Editing a minibinder against a DinB-like domain-containing protein from Mucilaginibacter

The starting design was an 85-residue minibinder that laid its first and third helices, and its C-terminal loop, against a mostly helical face of the target. Every structure and binding outcome here was predicted by computer, and none was measured.

Target sequence: MQLYNSLSAQLLSQHETIAFLISGVDEERLLKSPAPAKWNVHDNIAHLALYQPVFIKRINEILSADSPSFGRYNSDNDPEFETWRKLSIDILLAQIATGRQEIIKLMTSLSEAELSRVGIHPKYGNLTVLKWAEFFVLHEAHHLFTIFQLVNNVEA

Starting design: MPPLPRSRLRPFGEALYDYAVNLVAFLADLKPRDGGDSAWRKDPRYQRVGREAPRFLEALDDSGSLEDIREFFRAIEEIEEDFFD

Backbone model:
Amino acid sequence: MQLYNSLSAQLLSQHETIAFLISGVDEERLLKSPAPAKWNVHDNIAHLALYQPVFIKRINEILSADSPSFGRYNSDNDPEFETWRKLSIDILLAQIATGRQEIIKLMTSLSEAELSRVGIHPKYGNLTVLKWAEFFVLHEAHHLFTIFQLVNNVEA
Amino acid sequence: MPPLPRSRLRPFGEALYDYAVNLVAFLADLKPRDGGDSAWRKDPRYQRVGREAPRFLEALDDSGSLEDIREFFRAIEEIEEDFFD
């Protein structure tokens, strides 16, 4: 198994935390922004859904080119984000589950040589495909904690 | 703001601890394009998380309050504001 067990476990189940975090939370709370121009819970979920195809595209570029460089991804600059943030929570969660199965299939298919291929992150520098997957899980966790804070009104 | 039930504070705090440990480990392993060691090892925000994580874990074992969680999360947020959007 090329992926280590804890990373594999996170890929398999970490996204399922979203439904737990929002269980029993009414729509008004999901749509409440903490401040002007700040994302609400729904926006964070839409961002996570939209980020999965971005990750897949980046991995495929690393597999097909020699050390490609990537720009910073920001959903506020992505015209697709306006479309995705209008989708219902149920649709977004289904999209996340579907994209996750694609990510799992992709990542578990890679050889050690492929996992060692490098893509250049604009902030973090040279990352192996394995490190890109670690970043993906960390980025998701960041948004899960953001959702937790918004749902529970925990102020930073 | 409704209080988080005490039965949920400990599991959430443990998840936050694991996230922080994984984040600082990831940052410590980064290699700049020009070679050399990760600049993150010298960043005061990274060093703060490294110092506060074991103290936070002890606080969870002792009392595990929502305030303990908030304080530790603030340290993590200083890193996150530069690197996640």
């Amino acid at each position: 198994m090329q992926l280590y067990n804890s990373l594999s476990a996170q890929l398999l189940s970490q996204h399922e935390t979203i439904a737990f975090l929002i269980s029993g939370v009414d729509e008004e709370r999901l749509l409440k922004s903490p401040a002007p121009a700040k994302w609400n819970v729904h926006d964070n979920i839409a961002h996570l859904a939209l980020y999965q195809p971005v990750f897949i595209k980046r991995i495929n570029e690393i597999l097909s080119a020699d050390s490609p460089s990537f720009g910073r991804y920001n959903s506020d600059n992505d015209p697709e984000f306006e479309t995705w943030r209008k989708l219902s929570i149920d649709i977004l969660l289904a999209q996340i589950a579907t994209g996750r199965q694609e990510i799992i299939k992709l990542m578990t298919s890679l050889s050690e040589a492929e996992l060692s291929r490098v893509g250049i992150h604009p902030k973090y520098g040279n990352l192996t495909v394995l490190k890109w997957a670690e970043f993906f899980v960390l980025h998701e966790a960041h948004h899960l904690f953001t959702i937790f804070q918004l749902v529970n009104n925990v102020e930073a | 703001m409704p209080p988080l039930p005490r039965s949920r504070l400990r599991p959430f705090g443990e998840a936050l601890y694991d996230y922080a440990v994984n984040l600082v480990a990831f940052l410590a392993d980064l290699k700049p394009r020009d070679g050399g060691d990760s600049a993150w090892r010298k960043d005061p925000r990274y060093q703060r998380v490294g110092r506060e994580a074991p103290r936070f874990l002890e606080a969870l074992d002792d009392s595990g309050s929502l305030e303990d969680i908030r304080e530790f999360f603030r340290a993590i947020e200083e890193i996150e504001e530069d690197f996640f959007d």

The binder's Phe12, Leu16, Tyr19, Leu23 and Phe26 lined helix 1 and covered a largely hydrophobic strip of the target, including Phe135, Leu138, Phe145 and Phe148. Helix 3 added hydrogen bonds to target His142 and Gln149, while the tail reached target Tyr124.

1. The first mutant combined Asn22Tyr in helix 1 with Glu77Tyr in helix 3. Asn22 had grazed target Gln10 and Leu138, and Glu77 had hydrogen-bonded to target Gln149. Predicted binding was about unchanged, so the starting design stayed. In a shifted pose, Tyr22 met target Gln10, while Tyr77 kept the hydrogen bond and reached target Ala156. Binder Leu4 lost target Phe148, perhaps offsetting those gains.

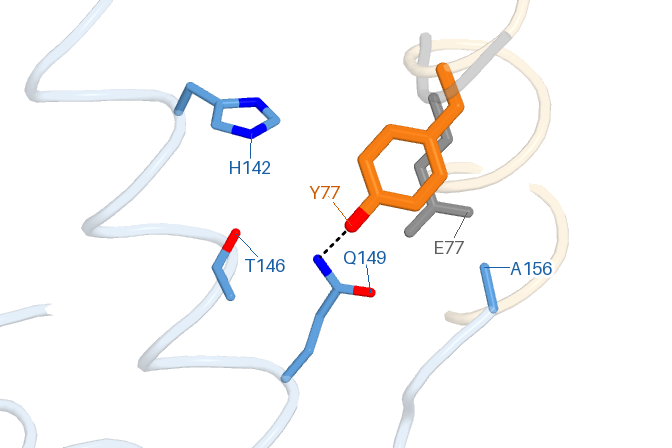
Glu77Tyr with target His142, Thr146, Gln149 and Ala156, showing the old side chain in gray, the new in orange and the target's residues in blue. Dashes in these pictures mark polar contacts in a single prediction; the text follows the consensus of the predictions, so the two can differ.

2. Arg8Leu changed a helix 1 residue resting on target Phe20, and Asp85Glu lengthened the tail's last residue, which had only brushed target Arg72 and others. This mutant was expected to bind about as well as the start and was not kept. Glu85 formed a salt bridge with target Arg72, but Leu8 nearly lost Phe20, possibly an even trade.

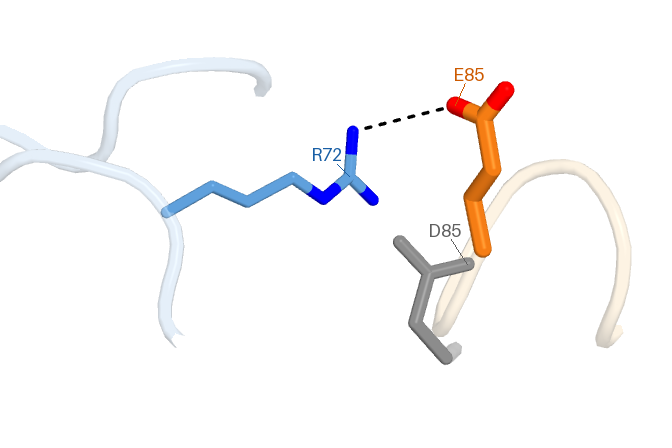
Asp85Glu beside target Arg72, with the old binder laid onto the new pose.

3. Phe12Tyr added a hydroxyl to the helix 1 ring lying against target Phe145 and Phe148, while Glu77Gln removed the charge from the partner of target Gln149. The result was expected to be a stronger binder and became the best design so far. Tyr12 lay against target Leu21 and Phe148, and Gln77 hydrogen-bonded to target Glu155. A neutral amide plausibly suited that acidic neighbor better, though either edit could have been responsible.

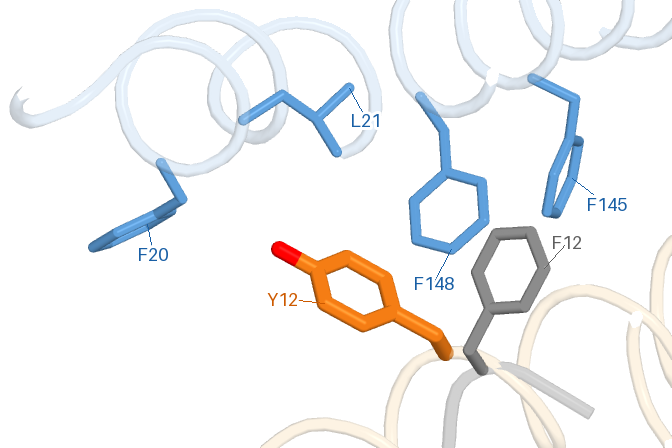
Phe12Tyr among target Phe20, Leu21, Phe145 and Phe148.

4. Arg8Tyr and Leu23Phe put aromatic rings into helix 1, where Arg8 now only skimmed target Phe20 and Leu23 touched target Leu138. A weaker binder was expected, and both edits were dropped. Tyr8 found no lasting partner, Phe23 simply kept Leu138, and the tail lost bonds to target Lys123 and Arg72. The extra bulk may have disturbed the fit.

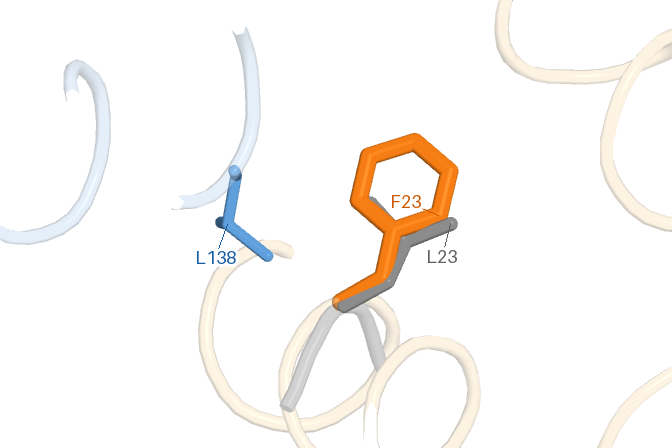
Leu23Phe next to target Leu138.

5. Leu4Ala trimmed a helix 1 residue touching target Phe148 and Asn152, and Phe73Ile replaced a helix 3 ring touching target Phe145 and Gln149. The pair was expected to make a weaker binder than the best design so far. Ala4 lost its contacts and Ile73 retained only Gln149, so reduced cover of the target's aromatic rings was a likely cause.

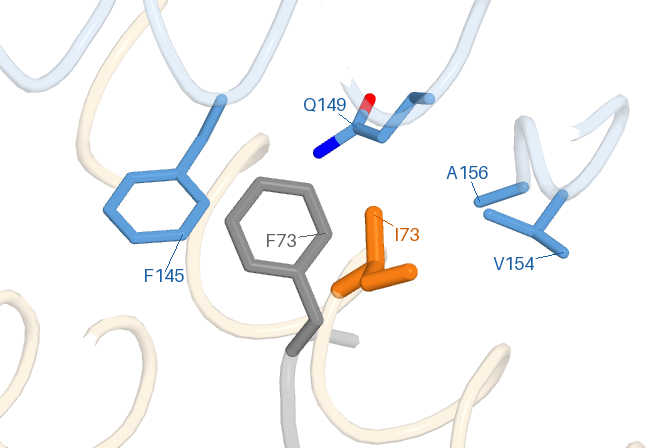
Phe73Ile with target Phe145, Gln149, Val154 and Ala156.

6. Leu4Pro altered the same contact with target Phe148 and Asn152, alongside Gln77Glu at the hydrogen bond to target Glu155. This mutant was expected to be a weaker binder and was set aside. The pose moved, Pro4 only grazed Asn152, and Glu77 had no stable partner. Lost hydrophobic contact and repulsion from Glu155 could both have contributed.

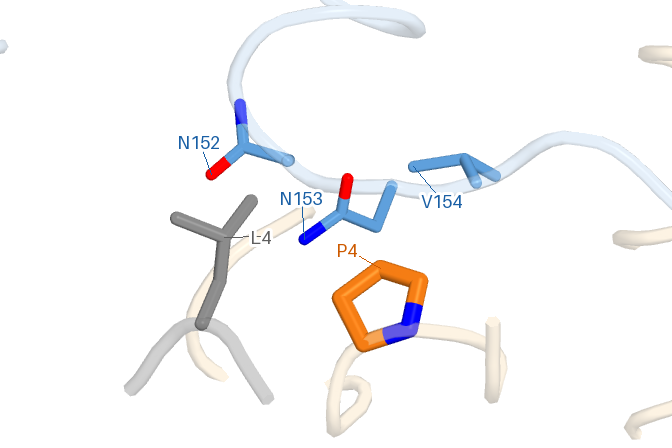
Leu4Pro near target Asn152, Asn153 and Val154, with the old binder laid onto the new pose.

7. Phe26Thr replaced the helix 1 ring nestled among target Lys131, Glu134, Phe135 and Leu138. Asp85Arg reversed the charge of the tail residue whose backbone bonded to target Arg72. The prediction was for a much weaker binder, so neither edit survived. No reliable pose emerged, leaving no contacts to read. Threonine may have been too small for the site, and arginine may have repelled Arg72.

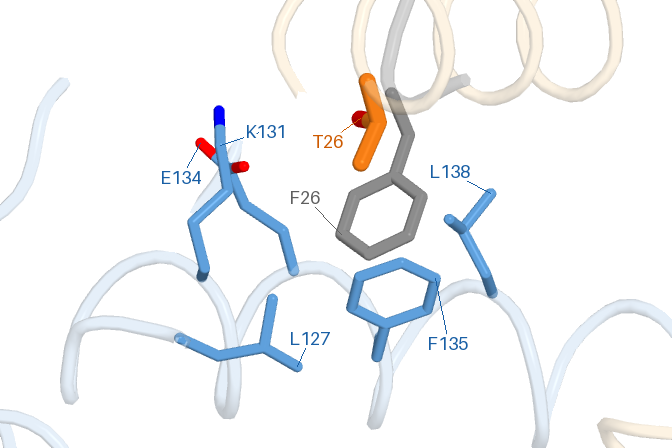
Phe26Thr with target Leu127, Lys131, Glu134, Phe135 and Leu138.

8. In helix 1, Tyr12Ala removed the ring touching target Leu21 and Phe148, and Asn22Asp added charge at a faint contact with target Gln10 and Leu138. The mutant, expected to be a weaker binder, was discarded. Ala12 kept Phe148 but lost Leu21, while Asp22 stayed peripheral. The missing ring seemed the likelier cause.

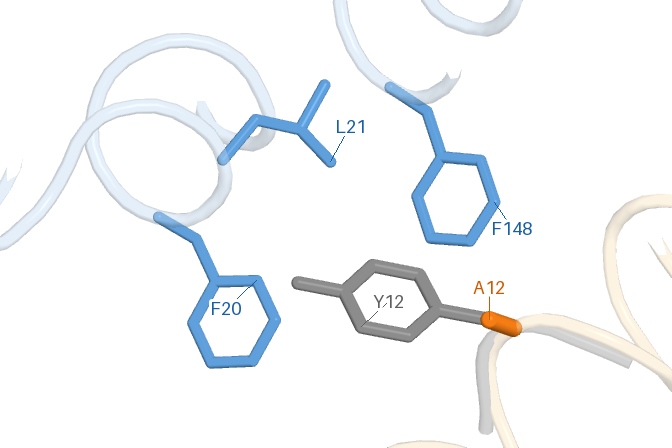
Tyr12Ala with target Phe20, Leu21 and Phe148.

9. Ala15Gln extended a helix 1 residue that scarcely reached target Phe145, and Arg33Lys changed a loop residue with no regular target contact. Together they were expected to give a much stronger binder, which became the best design so far. Gln15 lay against target Thr17 and hydrogen-bonded to it, while Lys33 remained unengaged. The pose shifted, bringing binder Pro5 to target Asn152 and letting binder Arg8 bond to the backbone of target Leu21 and Ser23. Gln15 may have anchored this arrangement, although it was never tested alone.

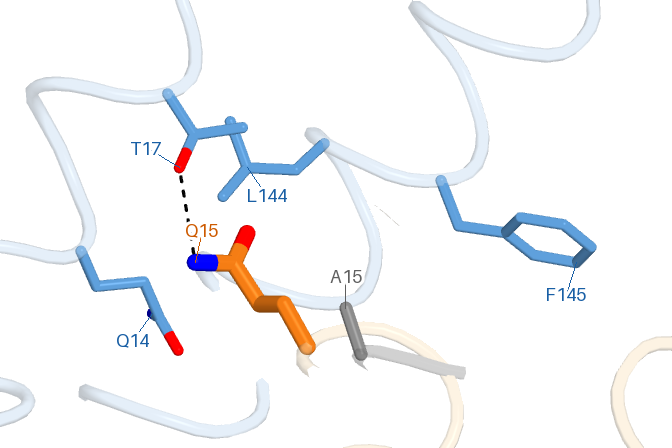
Ala15Gln with target Gln14, Thr17, Leu144 and Phe145.

10. Phe73Val shrank the helix 3 residue now touching target Phe145, Phe148 and Val154. Asp85His removed a tail charge paired with target Arg72 and Lys123. This was expected to be a weaker binder and was not carried forward. Val73 reached only Phe145, and His85 kept a backbone bond to Arg72 but no salt bridges. Either loss could explain the drop.

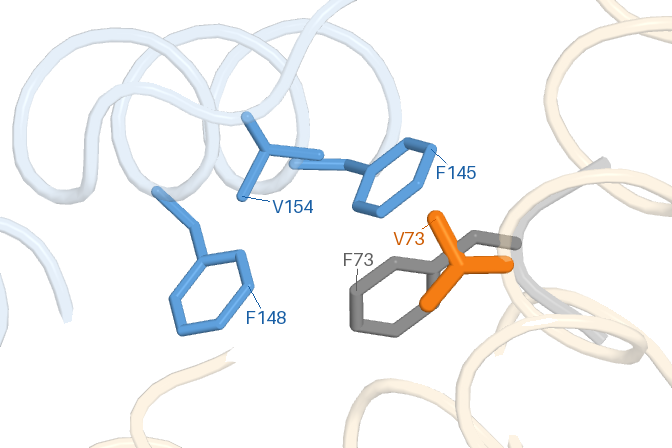
Phe73Val with target Phe145, Phe148 and Val154.

11. Leu16Ala and Phe26Tyr in helix 1 came with Leu30Glu in the following loop. Leu16 had touched target Phe145, Phe26 the site around target Phe135 and Leu138, and Leu30 target Tyr124. A much weaker binder was expected, and the best design so far stood. Tyr26 kept most of the old contacts and bonded to the backbone of target Lys131, but Ala16 and Glu30 both disengaged. Losing the leucines probably mattered more than adding the hydroxyl.

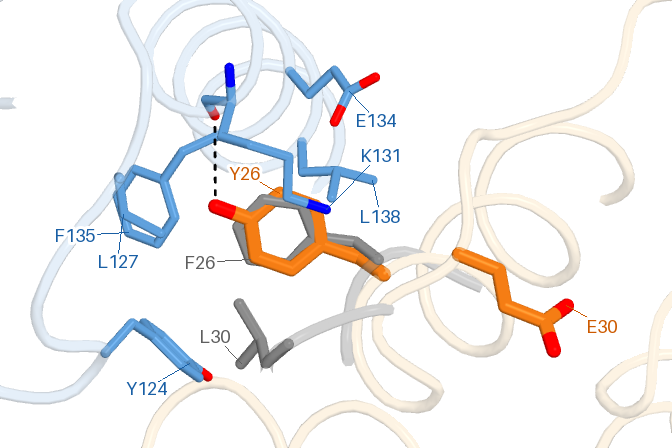
Phe26Tyr and Leu30Glu with target Tyr124, Leu127, Lys131, Phe135 and Leu138.

12. Leu9Val shortened a helix 1 contact with target Phe148, and Asp29Asn neutralized that helix's salt bridge to target Lys131. The mutant was expected to be a far weaker binder and was dropped. Val9 lost contact, Asn29 only brushed Lys131, and the pose changed. Loosening both ends of the helix together may explain the size of the effect.

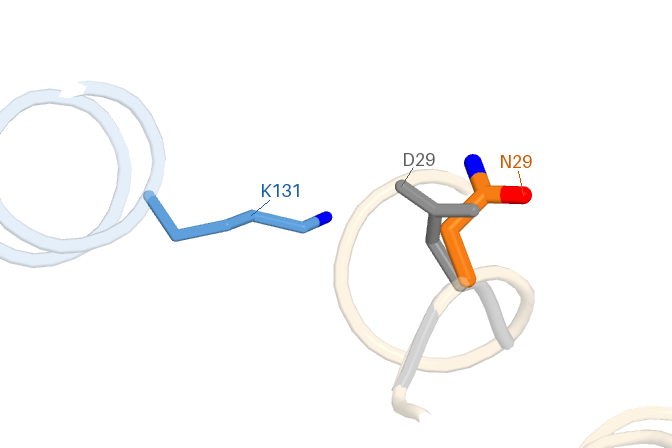
Asp29Asn beside target Lys131.

13. Tyr12Phe and Gln77Glu restored two starting residues. Tyr12 had been hydrogen-bonding to the backbone of target Phe145, while Gln77 bonded to target Gln149 and touched Ala156. The reversal was expected to yield a much weaker binder and was not kept. Phe12 retained the ring contacts without the hydrogen bond, and Glu77 merely grazed Ala156. The polar bonds appeared to matter, though their shares could not be separated.

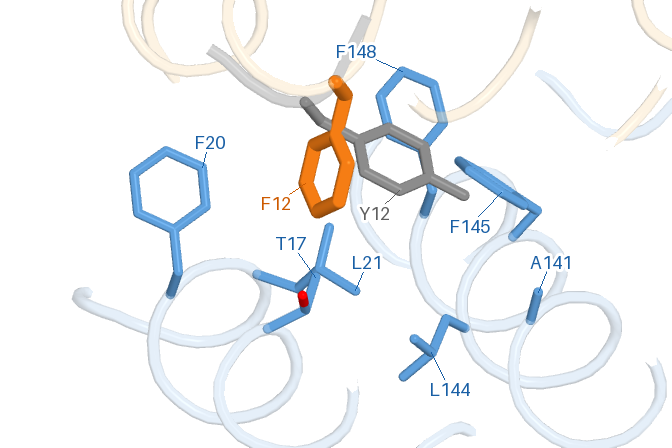
Tyr12Phe with target Thr17, Leu21, Phe145 and Phe148.

14. Pro5Met and Pro11Val replaced helix 1 prolines touching target Asn152 and Phe20, respectively. Phe83Leu changed a tail residue that lay against target Tyr124 and Phe135 and made a backbone bond to Tyr124. Expected to be a stronger binder, this mutant became the best design so far. Met5 added target Phe148, Val11 kept Phe20, and Leu83 retained only the backbone bond. Binder Arg8 also gained a hydrogen bond to target Asn152. Methionine's reach, or a more regular helix without the prolines, may have helped.

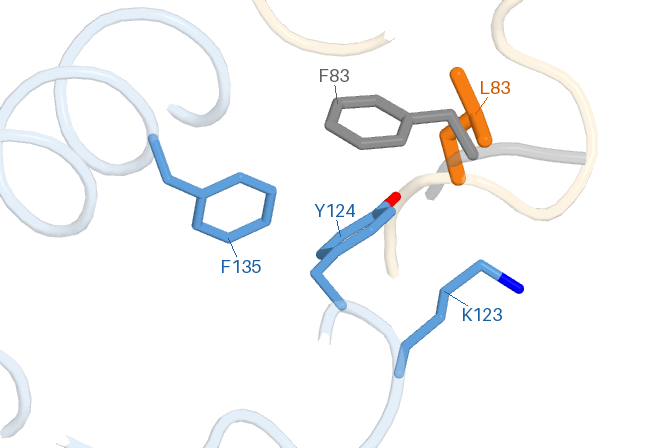
Phe83Leu with target Lys123, Tyr124 and Phe135.

15. Leu4Phe enlarged a helix 1 residue now hardly touching target Asn152. In the tail, Leu83His changed the residue backbone-bonded to target Tyr124, and Phe84Leu replaced a ring set among target Phe135, Leu138, His139 and His142. The combination was expected to be a weaker binder and was left behind. Phe4 met target Val151 and Asn152, and His83 kept the backbone bond, but Leu84 lost Leu138 and His139. Poorer filling of that site was a plausible cause.

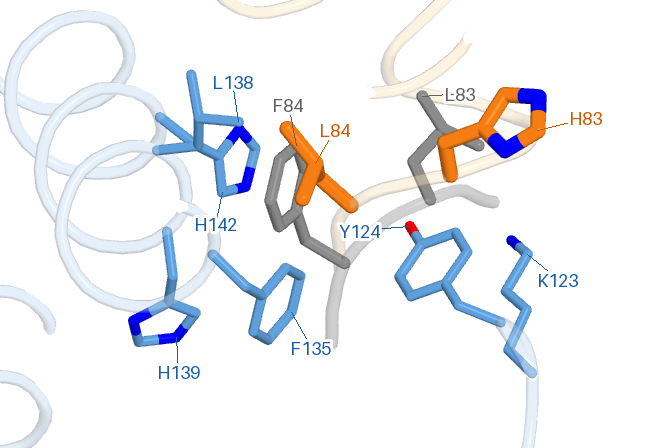
Phe84Leu and Leu83His with target Tyr124, Phe135, Leu138, His139 and His142.

16. Leu23Met in helix 1 and Ile76Leu in helix 3 changed residues touching target Leu138 and Phe145, respectively. Expected binding was essentially the same, and neither edit was adopted. Met23 held Leu138 more loosely and Leu76 kept Phe145, suggesting that similarly sized hydrophobic side chains were tolerated.

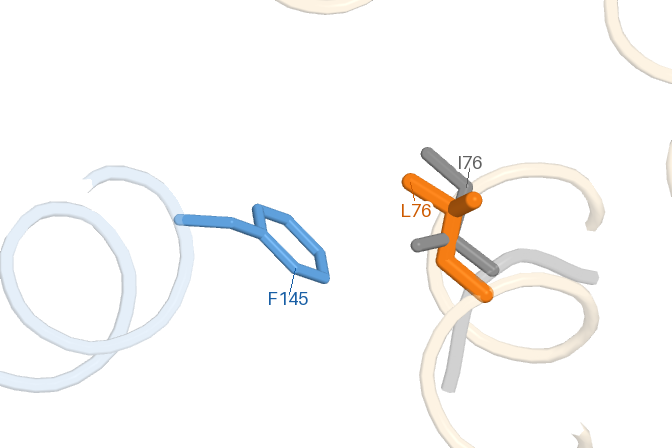
Ile76Leu next to target Phe145.

The best design overall was mutant 14, carrying Pro5Met, Pro11Val, Phe12Tyr, Ala15Gln, Arg33Lys, Glu77Gln and Phe83Leu. It was expected to be a much stronger binder than the start, and its interface was modelled with confidence.

Final design: MPPLMRSRLRVYGEQLYDYAVNLVAFLADLKPKDGGDSAWRKDPRYQRVGREAPRFLEALDDSGSLEDIREFFRAIQEIEEDLFD

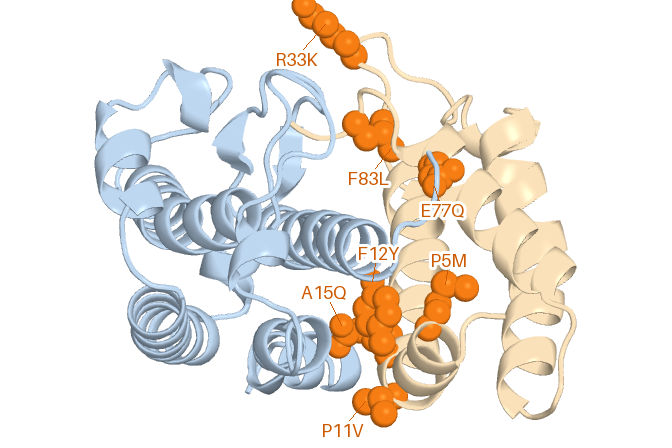
The whole final complex, with the target in pale blue, the binder in pale orange and the side chains that differ from the start as orange spheres.

Although the edits always came in groups, the predictions favored broad hydrophobic cover of this target. That meant binder Phe26 and Phe84 around target Phe135 and Leu138, Tyr19 beside target His142, and Tyr12 and Phe73 over target Phe145 and Phe148. Leucines at binder positions 9, 16 and 30 and methionine at 5 extended the cover.

They also favored well-placed polar groups: the binder's Tyr12 hydroxyl at the backbone of target Phe145, Gln15 at target Thr17, Asp29 opposite target Lys131, and a neutral Gln77 near target Gln149 and Glu155. The changes to avoid, going by the predictions, were shrinking the large hydrophobic anchors, returning an acid to position 77, and removing the acidic side chain at 29 or 85.